# Reshaping a minibinder for RimP

The starting design is an 84-residue minibinder that lays a helix and a β-sheet against its target, ribosome maturation factor RimP from Prochlorococcus marinus. All structures and binding effects here are computational predictions, with no experimental measurements behind them.

Target sequence: MSNQTVSELKDLTAKSATNYGFDVTDFKMFTHLNPLSIQVNIRHKNPDKKVTIDDCSILSQYIDEAIQGSSILDQPFNLEISSEGISDFLTEEKDFQTFKGFPVEVSYQDLKKIEQQTNGLLLKRTDNELQINQKGKTQRIPVEDVIQVRLTTPAG

Starting design: MKALLEYIIKYAKKGENSLRIRVLENGEIIRVPLTRLPDGTWEIAVLKKGKLRRFIYNPKTDTFYDADEGKEITQEEVLKIMEQ

Computed backbone of the complex, before any changes:
Amino acid sequence: MSNQTVSELKDLTAKSATNYGFDVTDFKMFTHLNPLSIQVNIRHKNPDKKVTIDDCSILSQYIDEAIQGSSILDQPFNLEISSEGISDFLTEEKDFQTFKGFPVEVSYQDLKKIEQQTNGLLLKRTDNELQINQKGKTQRIPVEDVIQVRLTTPAG
Amino acid sequence: MKALLEYIIKYAKKGENSLRIRVLENGEIIRVPLTRLPDGTWEIAVLKKGKLRRFIYNPKTDTFYDADEGKEITQEEVLKIMEQ
Repeated sequence: MSNQTVSELKDLTAKSATNYGFDVTDFKMFTHLNPLSIQVNIRHKNPDKKVTIDDCSILSQYIDEAIQGSSILDQPFNLEISSEGISDFLTEEKDFQTFKGFPVEVSYQDLKKIEQQTNGLLLKRTDNELQINQKGKTQRIPVEDVIQVRLTTPAG
Repeated sequence: MKALLEYIIKYAKKGENSLRIRVLENGEIIRVPLTRLPDGTWEIAVLKKGKLRRFIYNPKTDTFYDADEGKEITQEEVLKIMEQ
């Protein structure tokens, strides 16, 4: 993926958002994924207005149609549209109950104090362990060794 | 939510790719991952007010299933649940 292609997609996305009253506050492409992933963060241009789920849905449709119709990107892609101010990190007990069964990336220290990353479906967090499912096997990580837990794209 | 569900249906009929919509609305985070399953159906997950609801949409038959209760439901019923 060329830097020019990424820049053109970013500009197209920003123009589409601007036409409907939104600013793009962040644009990322994850070209190592198959399909690749395009992530777009938005906010309302009018600071007195808030983004609603229906606003995001309508904008998602316009961005998707603009990219598909542009010939800039000639391959499949996943699309994520988010308003600003949302965290993907799980920190509180409520988060771990809410997102049971969702794909997560866990950063942790192993026995040698080396930072490791692992991916799986969230099972639970007890007082002592974080548990995830990796292709049918439970990985158990002591809570004190967990650095962060992040929700990942469900398809990828 | 009505525009969201209409877009999900449209997206599922044409798309092979995942869609994820996340919004902070009135202090509430709403997350809606849309995932294509291997059999060609789509999982619609709606996380709102700390409650997770899951539906399966089949674009070939234009039918919805409540994946949490294991029964077929109508599009209007899906919308009402999403708006709760």

The binder's residues 18 to 24 pair with the target's backbone from Asn78 to Ser83. Its first helix rests along the target helix spanning Ile53 to Asp64, while its later strands face target Phe99, Phe102 and Pro154. Each step modifies the working design, the best so far, and its edits are discarded unless described as kept.

## Tyr7Leu

What happens when leucine replaces a tyrosine in the binder's first helix?

Prediction: The edit is tolerated, without benefit. Leucine retains target Ser57 and Gln61 but gives up Ser60, which binder Leu19 now touches, possibly compensating.

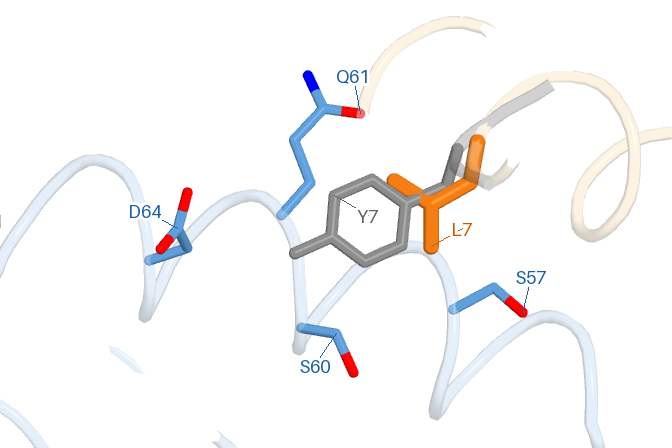
Tyr7Leu near target Ser57, Ser60 and Gln61, with the old side chain gray, the new one orange and target residues blue. In every panel, a dashed line is a polar contact in that particular model; the text counts only contacts that most of the models share.

## Ala3Ile, Tyr7Leu and Leu47Ala

What if Tyr7Leu comes with Ala3Ile and Leu47Ala?

Prediction: This combination scores below the working design. Ile3 still meets target Asp54 and Ile58, but a backbone hydrogen bond to Asp54 disappears. In the third strand, Ala47 hardly reaches target Thr98 and Phe99, which leucine covered. Either loss could contribute.

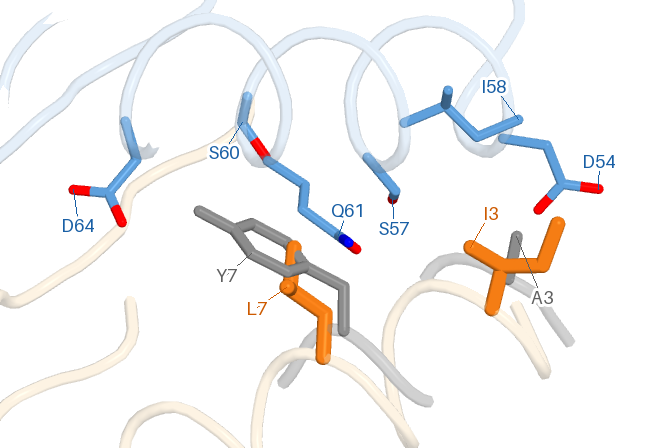
Tyr7Leu and Ala3Ile along target Asp54, Ile58 and Gln61.

## Leu19Met and Arg31Trp

How do Leu19Met and Arg31Trp fare in the first two strands?

Prediction: The calculation disfavors them. Met19 adds target Ser60, and Trp31 adds target Phe102 and Pro154. However, arginine's hydrogen bond to the target's Ser87 backbone is gone, so broader packing may not repay a lost polar anchor.

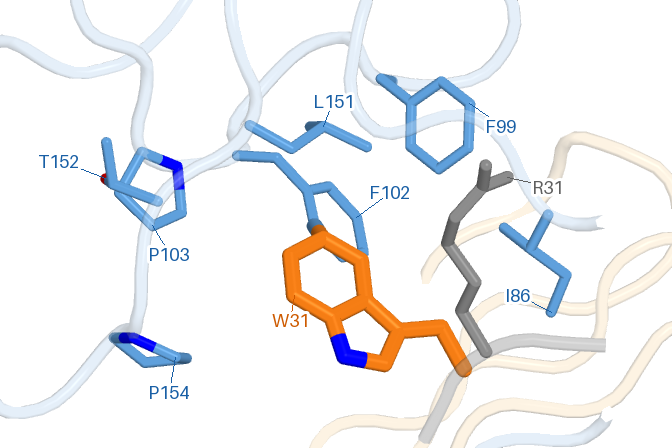
Arg31Trp among target Phe99, Phe102, Leu151 and Pro154.

## Asn17Phe, Leu24Asp, Ile29Tyr and Gly50Tyr

What follows from combining Asn17Phe, Leu24Asp, Ile29Tyr and Gly50Tyr?

Prediction: The set is predicted to be severely damaging. Previously, Asn17 hydrogen-bonded to the target's Phe77 backbone, and Leu24 and Ile29 lay against target Ile86. The edited binder cannot be placed reliably, so no new contacts explain the result.

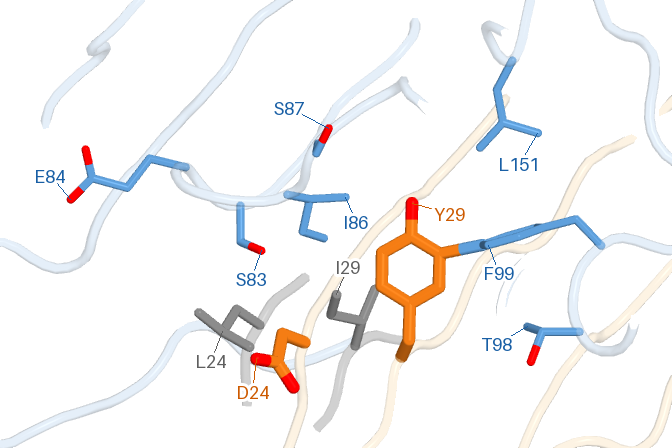
Leu24Asp and Ile29Tyr around target Ser83, Ile86 and Phe99.

## Pro33Tyr

What does Pro33Tyr do in the second strand?

Prediction: Predicted binding is improved, and the edit is kept. Proline touched target Pro154, whereas tyrosine reaches target Phe102. Aromatic packing is a plausible reason, and removing proline may also suit the strand's backbone.

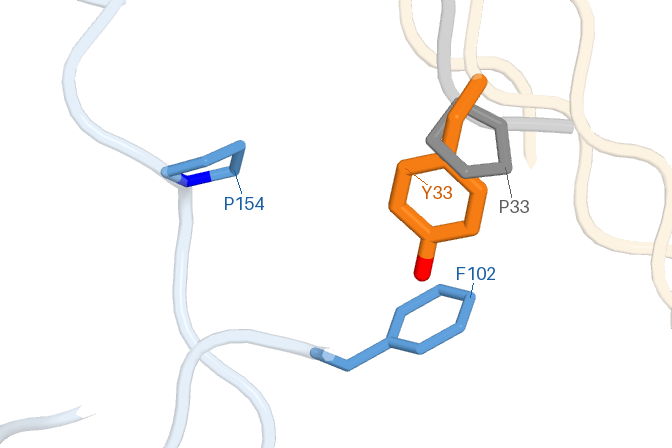
Pro33Tyr beside target Phe102 and Pro154.

## Leu24Asp

How does Leu24Asp behave alone, at the end of the first strand?

Prediction: Computed binding is essentially unchanged. Aspartate preserves the backbone hydrogen bond to target Ser83 and contact with Ile86, losing Gly85. This edit alone therefore seems unlikely to explain the steep drop when it came with three others.

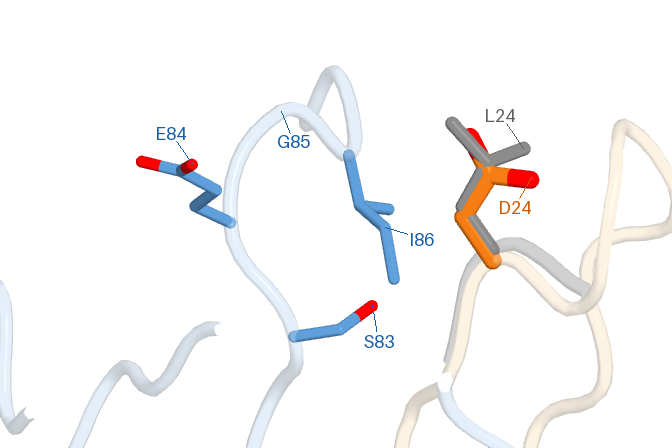
Leu24Asp next to target Ser83, Gly85 and Ile86.

## Asn17Val and Leu52Phe

Do Asn17Val in a loop and Leu52Phe in the fourth strand matter?

Prediction: The pair scores about level with the working design. Val17 gives up the hydrogen bond to target Phe77 but gains contact with target Pro35. Residue 52 shifts from the target's Phe102 to its Thr98 and Phe99. These exchanges may balance.

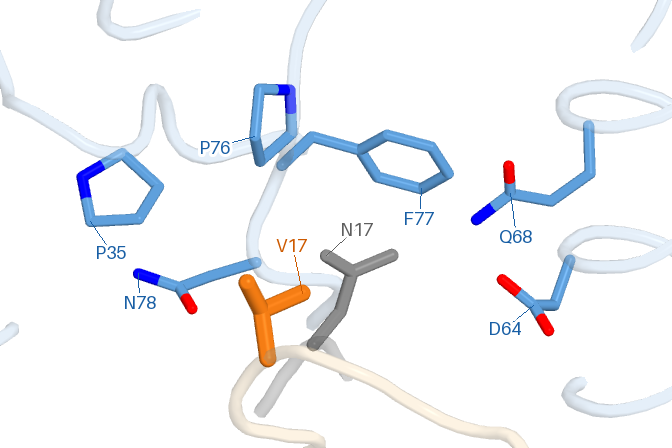
Asn17Val near target Pro35, Phe77 and Asn78.

## Tyr7Leu and Ser18Asn

What if Tyr7Leu accompanies the loop edit Ser18Asn?

Prediction: The calculation favors the pair, and both are kept. Asn18 repeats serine's contacts with target Asn78 and Leu79. Leu7 again cedes target Ser60 to binder Leu19, while binder Arg20 gains a salt bridge to target Glu80. Tyr7Leu's earlier neutrality hints at a role for Asn18, but the background has changed too.

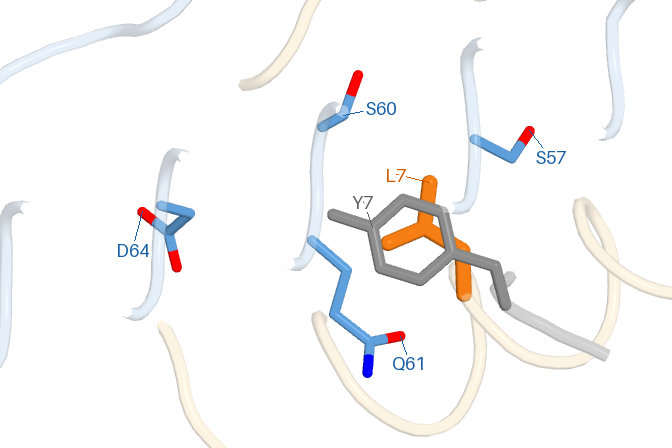
Tyr7Leu facing target Ser57, Ser60, Gln61 and Asp64.

## Tyr11Ile and Leu24Lys

How do Tyr11Ile in the helix and Leu24Lys in the first strand fare?

Prediction: They are tolerated, with no net gain. Lys24 adds a hydrogen bond to the target's Gly85 backbone, while Ile11 loses tyrosine's contact with target Asp64. Binder Arg31 also loses a salt bridge to target Asp88, perhaps offsetting the new bond.

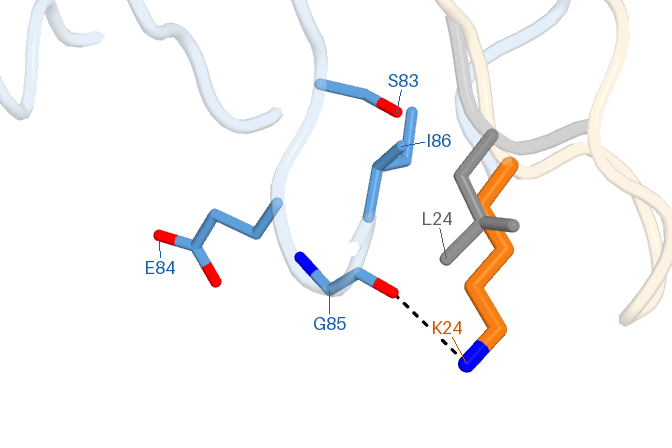
Leu24Lys beside target Ser83, Gly85 and Ile86.

## Ala3Ile, Arg20His, Ala45Trp and Gln75Glu

What comes of making Ala3Ile, Arg20His, Ala45Trp and Gln75Glu together?

Prediction: The result scores slightly above the working design, so all four are kept. Where alanine touched only target Pro154, Trp45 also covers Phe102 and Pro103, a nonpolar surface suited to a broad ring. His20 maintains strand pairing, shedding both a salt bridge to target Glu80 and a possible repulsion from target Arg150. Ile3 loses a backbone hydrogen bond to target Asp54, and Glu75 makes no lasting contact. No single edit can be credited.

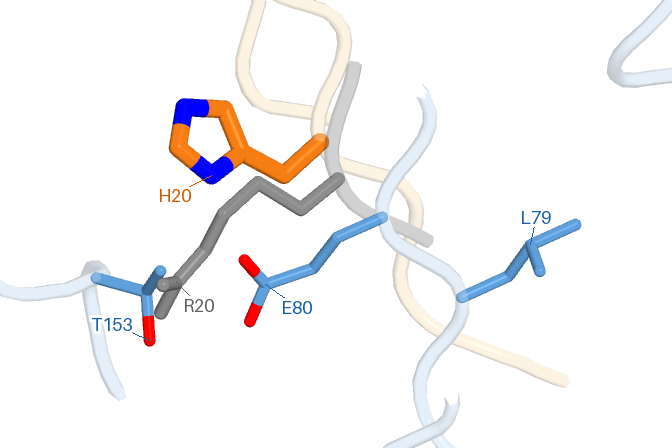
Arg20His near target Leu79, Glu80 and Thr153.

## Leu7Tyr, Glu16Thr and His20Leu

Where do Leu7Tyr, Glu16Thr and His20Leu leave the design?

Prediction: Modelled binding stays about the same. Tyr7 adds target Ile58, and Thr16 loses only a marginal contact with target Gln68. Leu20 lets go of target Thr153 but retains the backbone bonds to Leu79 and Ile81, which may matter more.

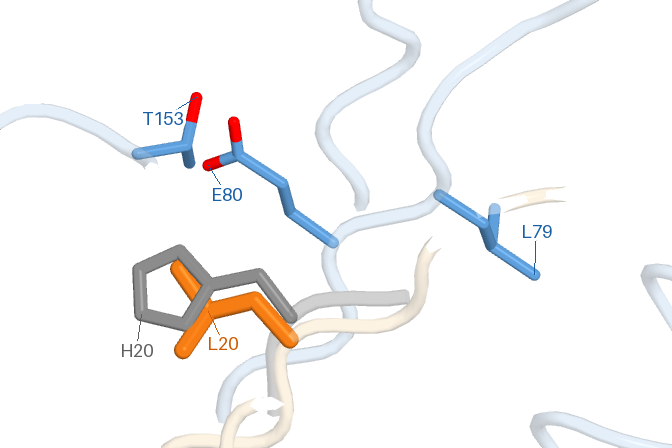
His20Leu alongside target Leu79, Glu80 and Thr153.

## Leu47Val, Lys51Arg and Asp66Asn

What is the effect of Leu47Val, Lys51Arg and Asp66Asn in the later strands?

Prediction: The trio is predicted to be slightly advantageous and is kept. Val47 retains target Phe99 but leaves Thr98 and Phe102. Arg51 just grazes target Thr98, and Asn66 has no stable target partner. Binder Lys14 gains a salt bridge to target Asp64, but the edited residues' contacts do not explain the improvement.

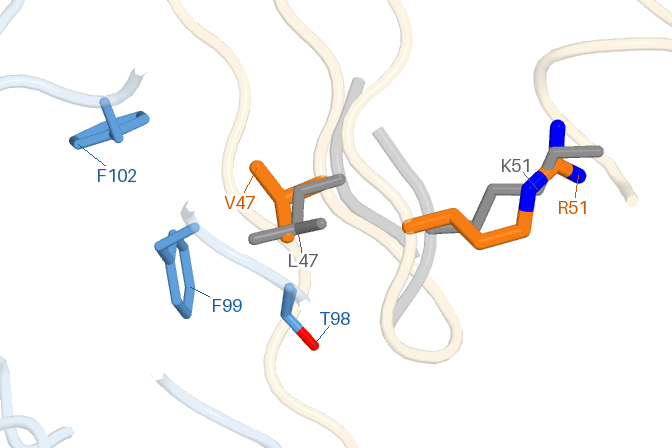
Leu47Val and Lys51Arg near target Thr98, Phe99 and Phe102.

## His20Tyr

How does the paired strand respond to the larger ring of His20Tyr?

Prediction: The calculation shows no real preference. Tyrosine reproduces histidine's backbone bonds and its contacts with target Glu80 and Thr153, suggesting latitude in this side chain.

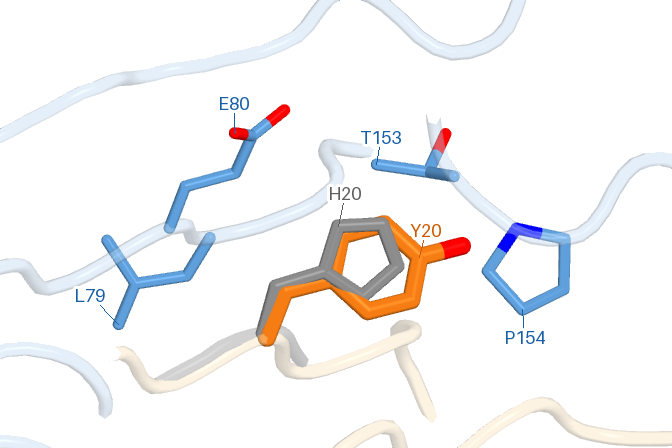
His20Tyr beside target Glu80, Thr153 and Pro154.

## Asn17Thr and Glu25Tyr

What do Asn17Thr and Glu25Tyr do at opposite ends of the first strand?

Prediction: Predicted binding is greatly reduced. Thr17 hydrogen-bonds to target Asp64 and Gln68 instead of the Phe77 backbone. Tyr25 gains target Lys50 but loses the bond to the target's Ile53 backbone. Salt bridges from binder Lys10 and Lys14 also vanish. The original side chains may secure both ends of the strand.

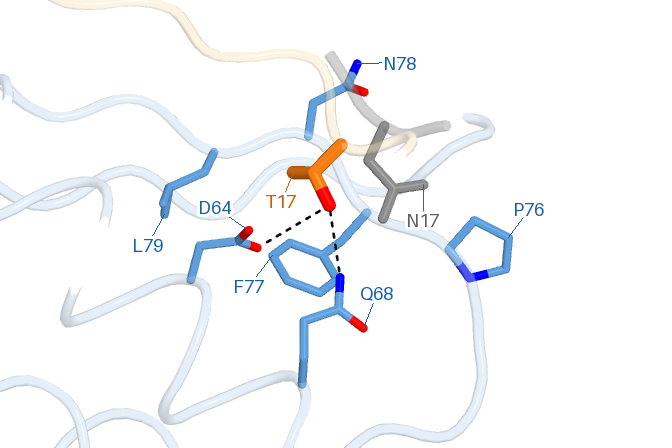
Asn17Thr among target Asp64, Gln68 and Phe77.

## Tyr11Ile and Leu24Lys again

How do Tyr11Ile and Leu24Lys fare in the present working design?

Prediction: This time they are slightly favored, and both are kept. Lys24 again bonds to the target's Gly85 backbone, while Ile11 only brushes target Asp64. Binder Arg31 now retains its salt bridge, which might account for the small difference.

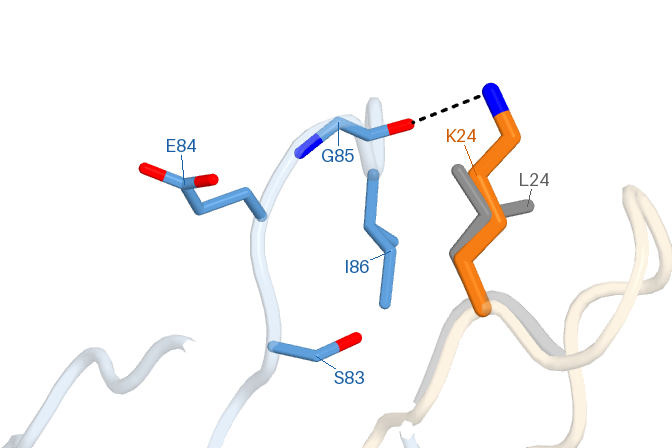
Leu24Lys along the target loop from Ser83 to Ile86.

## Glu43Gln

Does removing a third-strand charge with Glu43Gln matter?

Prediction: Expected binding is practically unchanged. Glutamate scarcely reaches target Pro154, and glutamine only skims Pro154 and Ala155, consistent with a peripheral position.

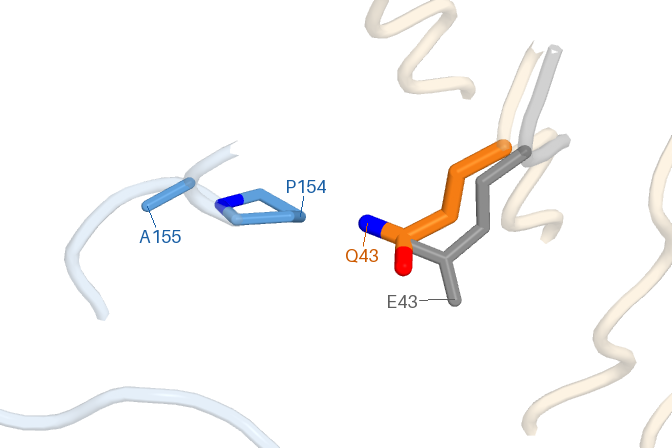
Glu43Gln near target Pro154 and Ala155.

## His20Tyr and Val47Leu

What if His20Tyr is paired with Val47Leu?

Prediction: The pair is tolerated but offers no advantage. Tyr20 adds contact with target Asn78 and a hydrogen bond to the Pro154 backbone, while Leu47, like valine, meets target Phe99. Lost salt bridges to target Glu65 and Glu80 may cancel the gains.

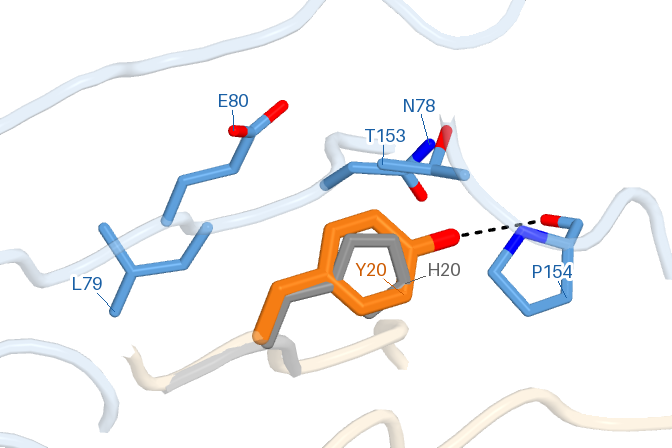
His20Tyr among target Asn78, Glu80 and Pro154.

## Leu7Tyr and Asn18Met

What happens with Leu7Tyr in the helix and Asn18Met in the loop?

Prediction: The variant scores below the working design. Met18 adds target Ala155 and a backbone bond to Asn78. Tyr7 trades target Ser57 for Ser60, while binder Leu19 loses Ser60 and binder Lys10 loses target Gln61 and Glu65. Those losses may matter, although Leu7Tyr was tolerated in another combination.

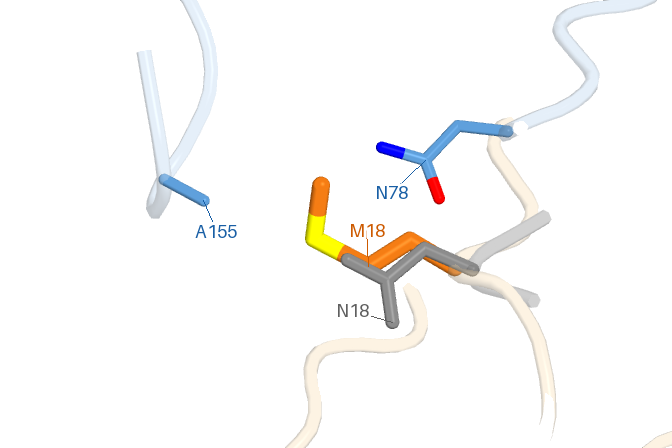
Asn18Met near target Asn78 and Ala155.

## Leu7Asn and Glu25His

How does the interface take Leu7Asn and Glu25His?

Prediction: Together they are predicted to be damaging. Asn7 hydrogen-bonds to target Ser57 and Gln61, but such bonds must compete with water and may not replace leucine's packing. His25 bonds to the target's backbone at Val51 instead of Ile53, and binder Lys10 again loses its salt bridge.

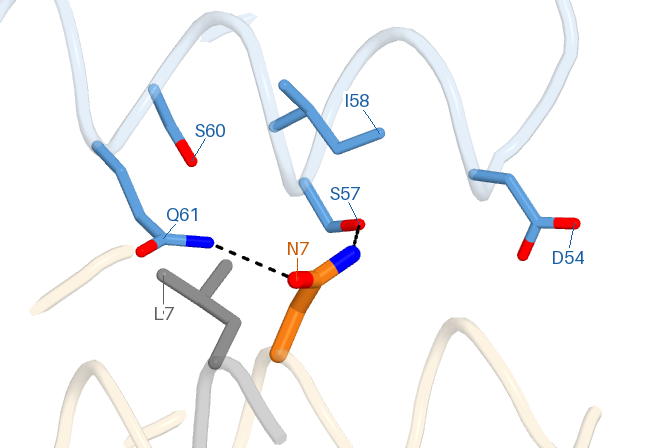
Leu7Asn facing target Ser57, Ser60 and Gln61.

## The final design

The overall best is the working design that took up Tyr11Ile and Leu24Lys, and it scores far above the start, with a confidently predicted interface. It also carries Ala3Ile, Tyr7Leu, Ser18Asn, Arg20His, Pro33Tyr, Ala45Trp, Leu47Val, Lys51Arg, Asp66Asn and Gln75Glu.

Final sequence: MKILLELIIKIAKKGENNLHIRVKENGEIIRVYLTRLPDGTWEIWVVKKGRLRRFIYNPKTDTFYNADEGKEITEEEVLKIMEQ

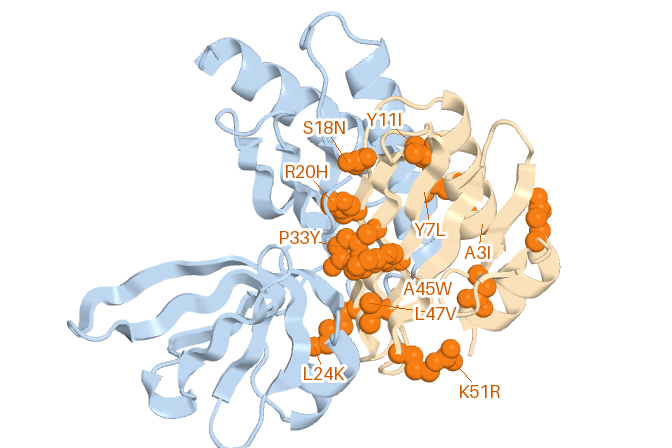
The final complex, with the target pale blue, the binder pale orange and side chains that differ from the start as orange spheres.

## What RimP wants from a binder

The predictions favor a binder strand paired with target Leu79, Ile81 and Ser83. Nonpolar Leu19, Ile21 and Val23 lie against the target, while Arg22 bridges to target Glu80 and Asp88. Binder positions 20 and 24 accept varied side chains, probably because their backbones do much of the work.

Around target Phe99, Phe102 and Pro154, the calculation favors aromatic coverage. Binder Tyr33 is the only gain isolated by a single edit, while Trp45 arrived in a group. Nearby, the favored binder has valine or leucine at 47 and arginine at 31, which combines packing with polar bonds. Along the target helix, it places nonpolar Ile3 and Leu7, with Lys10 and Lys14 opposite target Glu65 and Asp64.

The predictions argue against disturbing binder Asn17 and Glu25 together, as both bond to the target's backbone. Valine at 17 was tolerated, but both steps replacing Glu25 were disfavored. Trp31, Ala47, Met18 and Asn7 also warrant caution in the binder, though each was tried only alongside other edits. Extra contacts often bring no predicted benefit when existing hydrogen bonds or salt bridges disappear.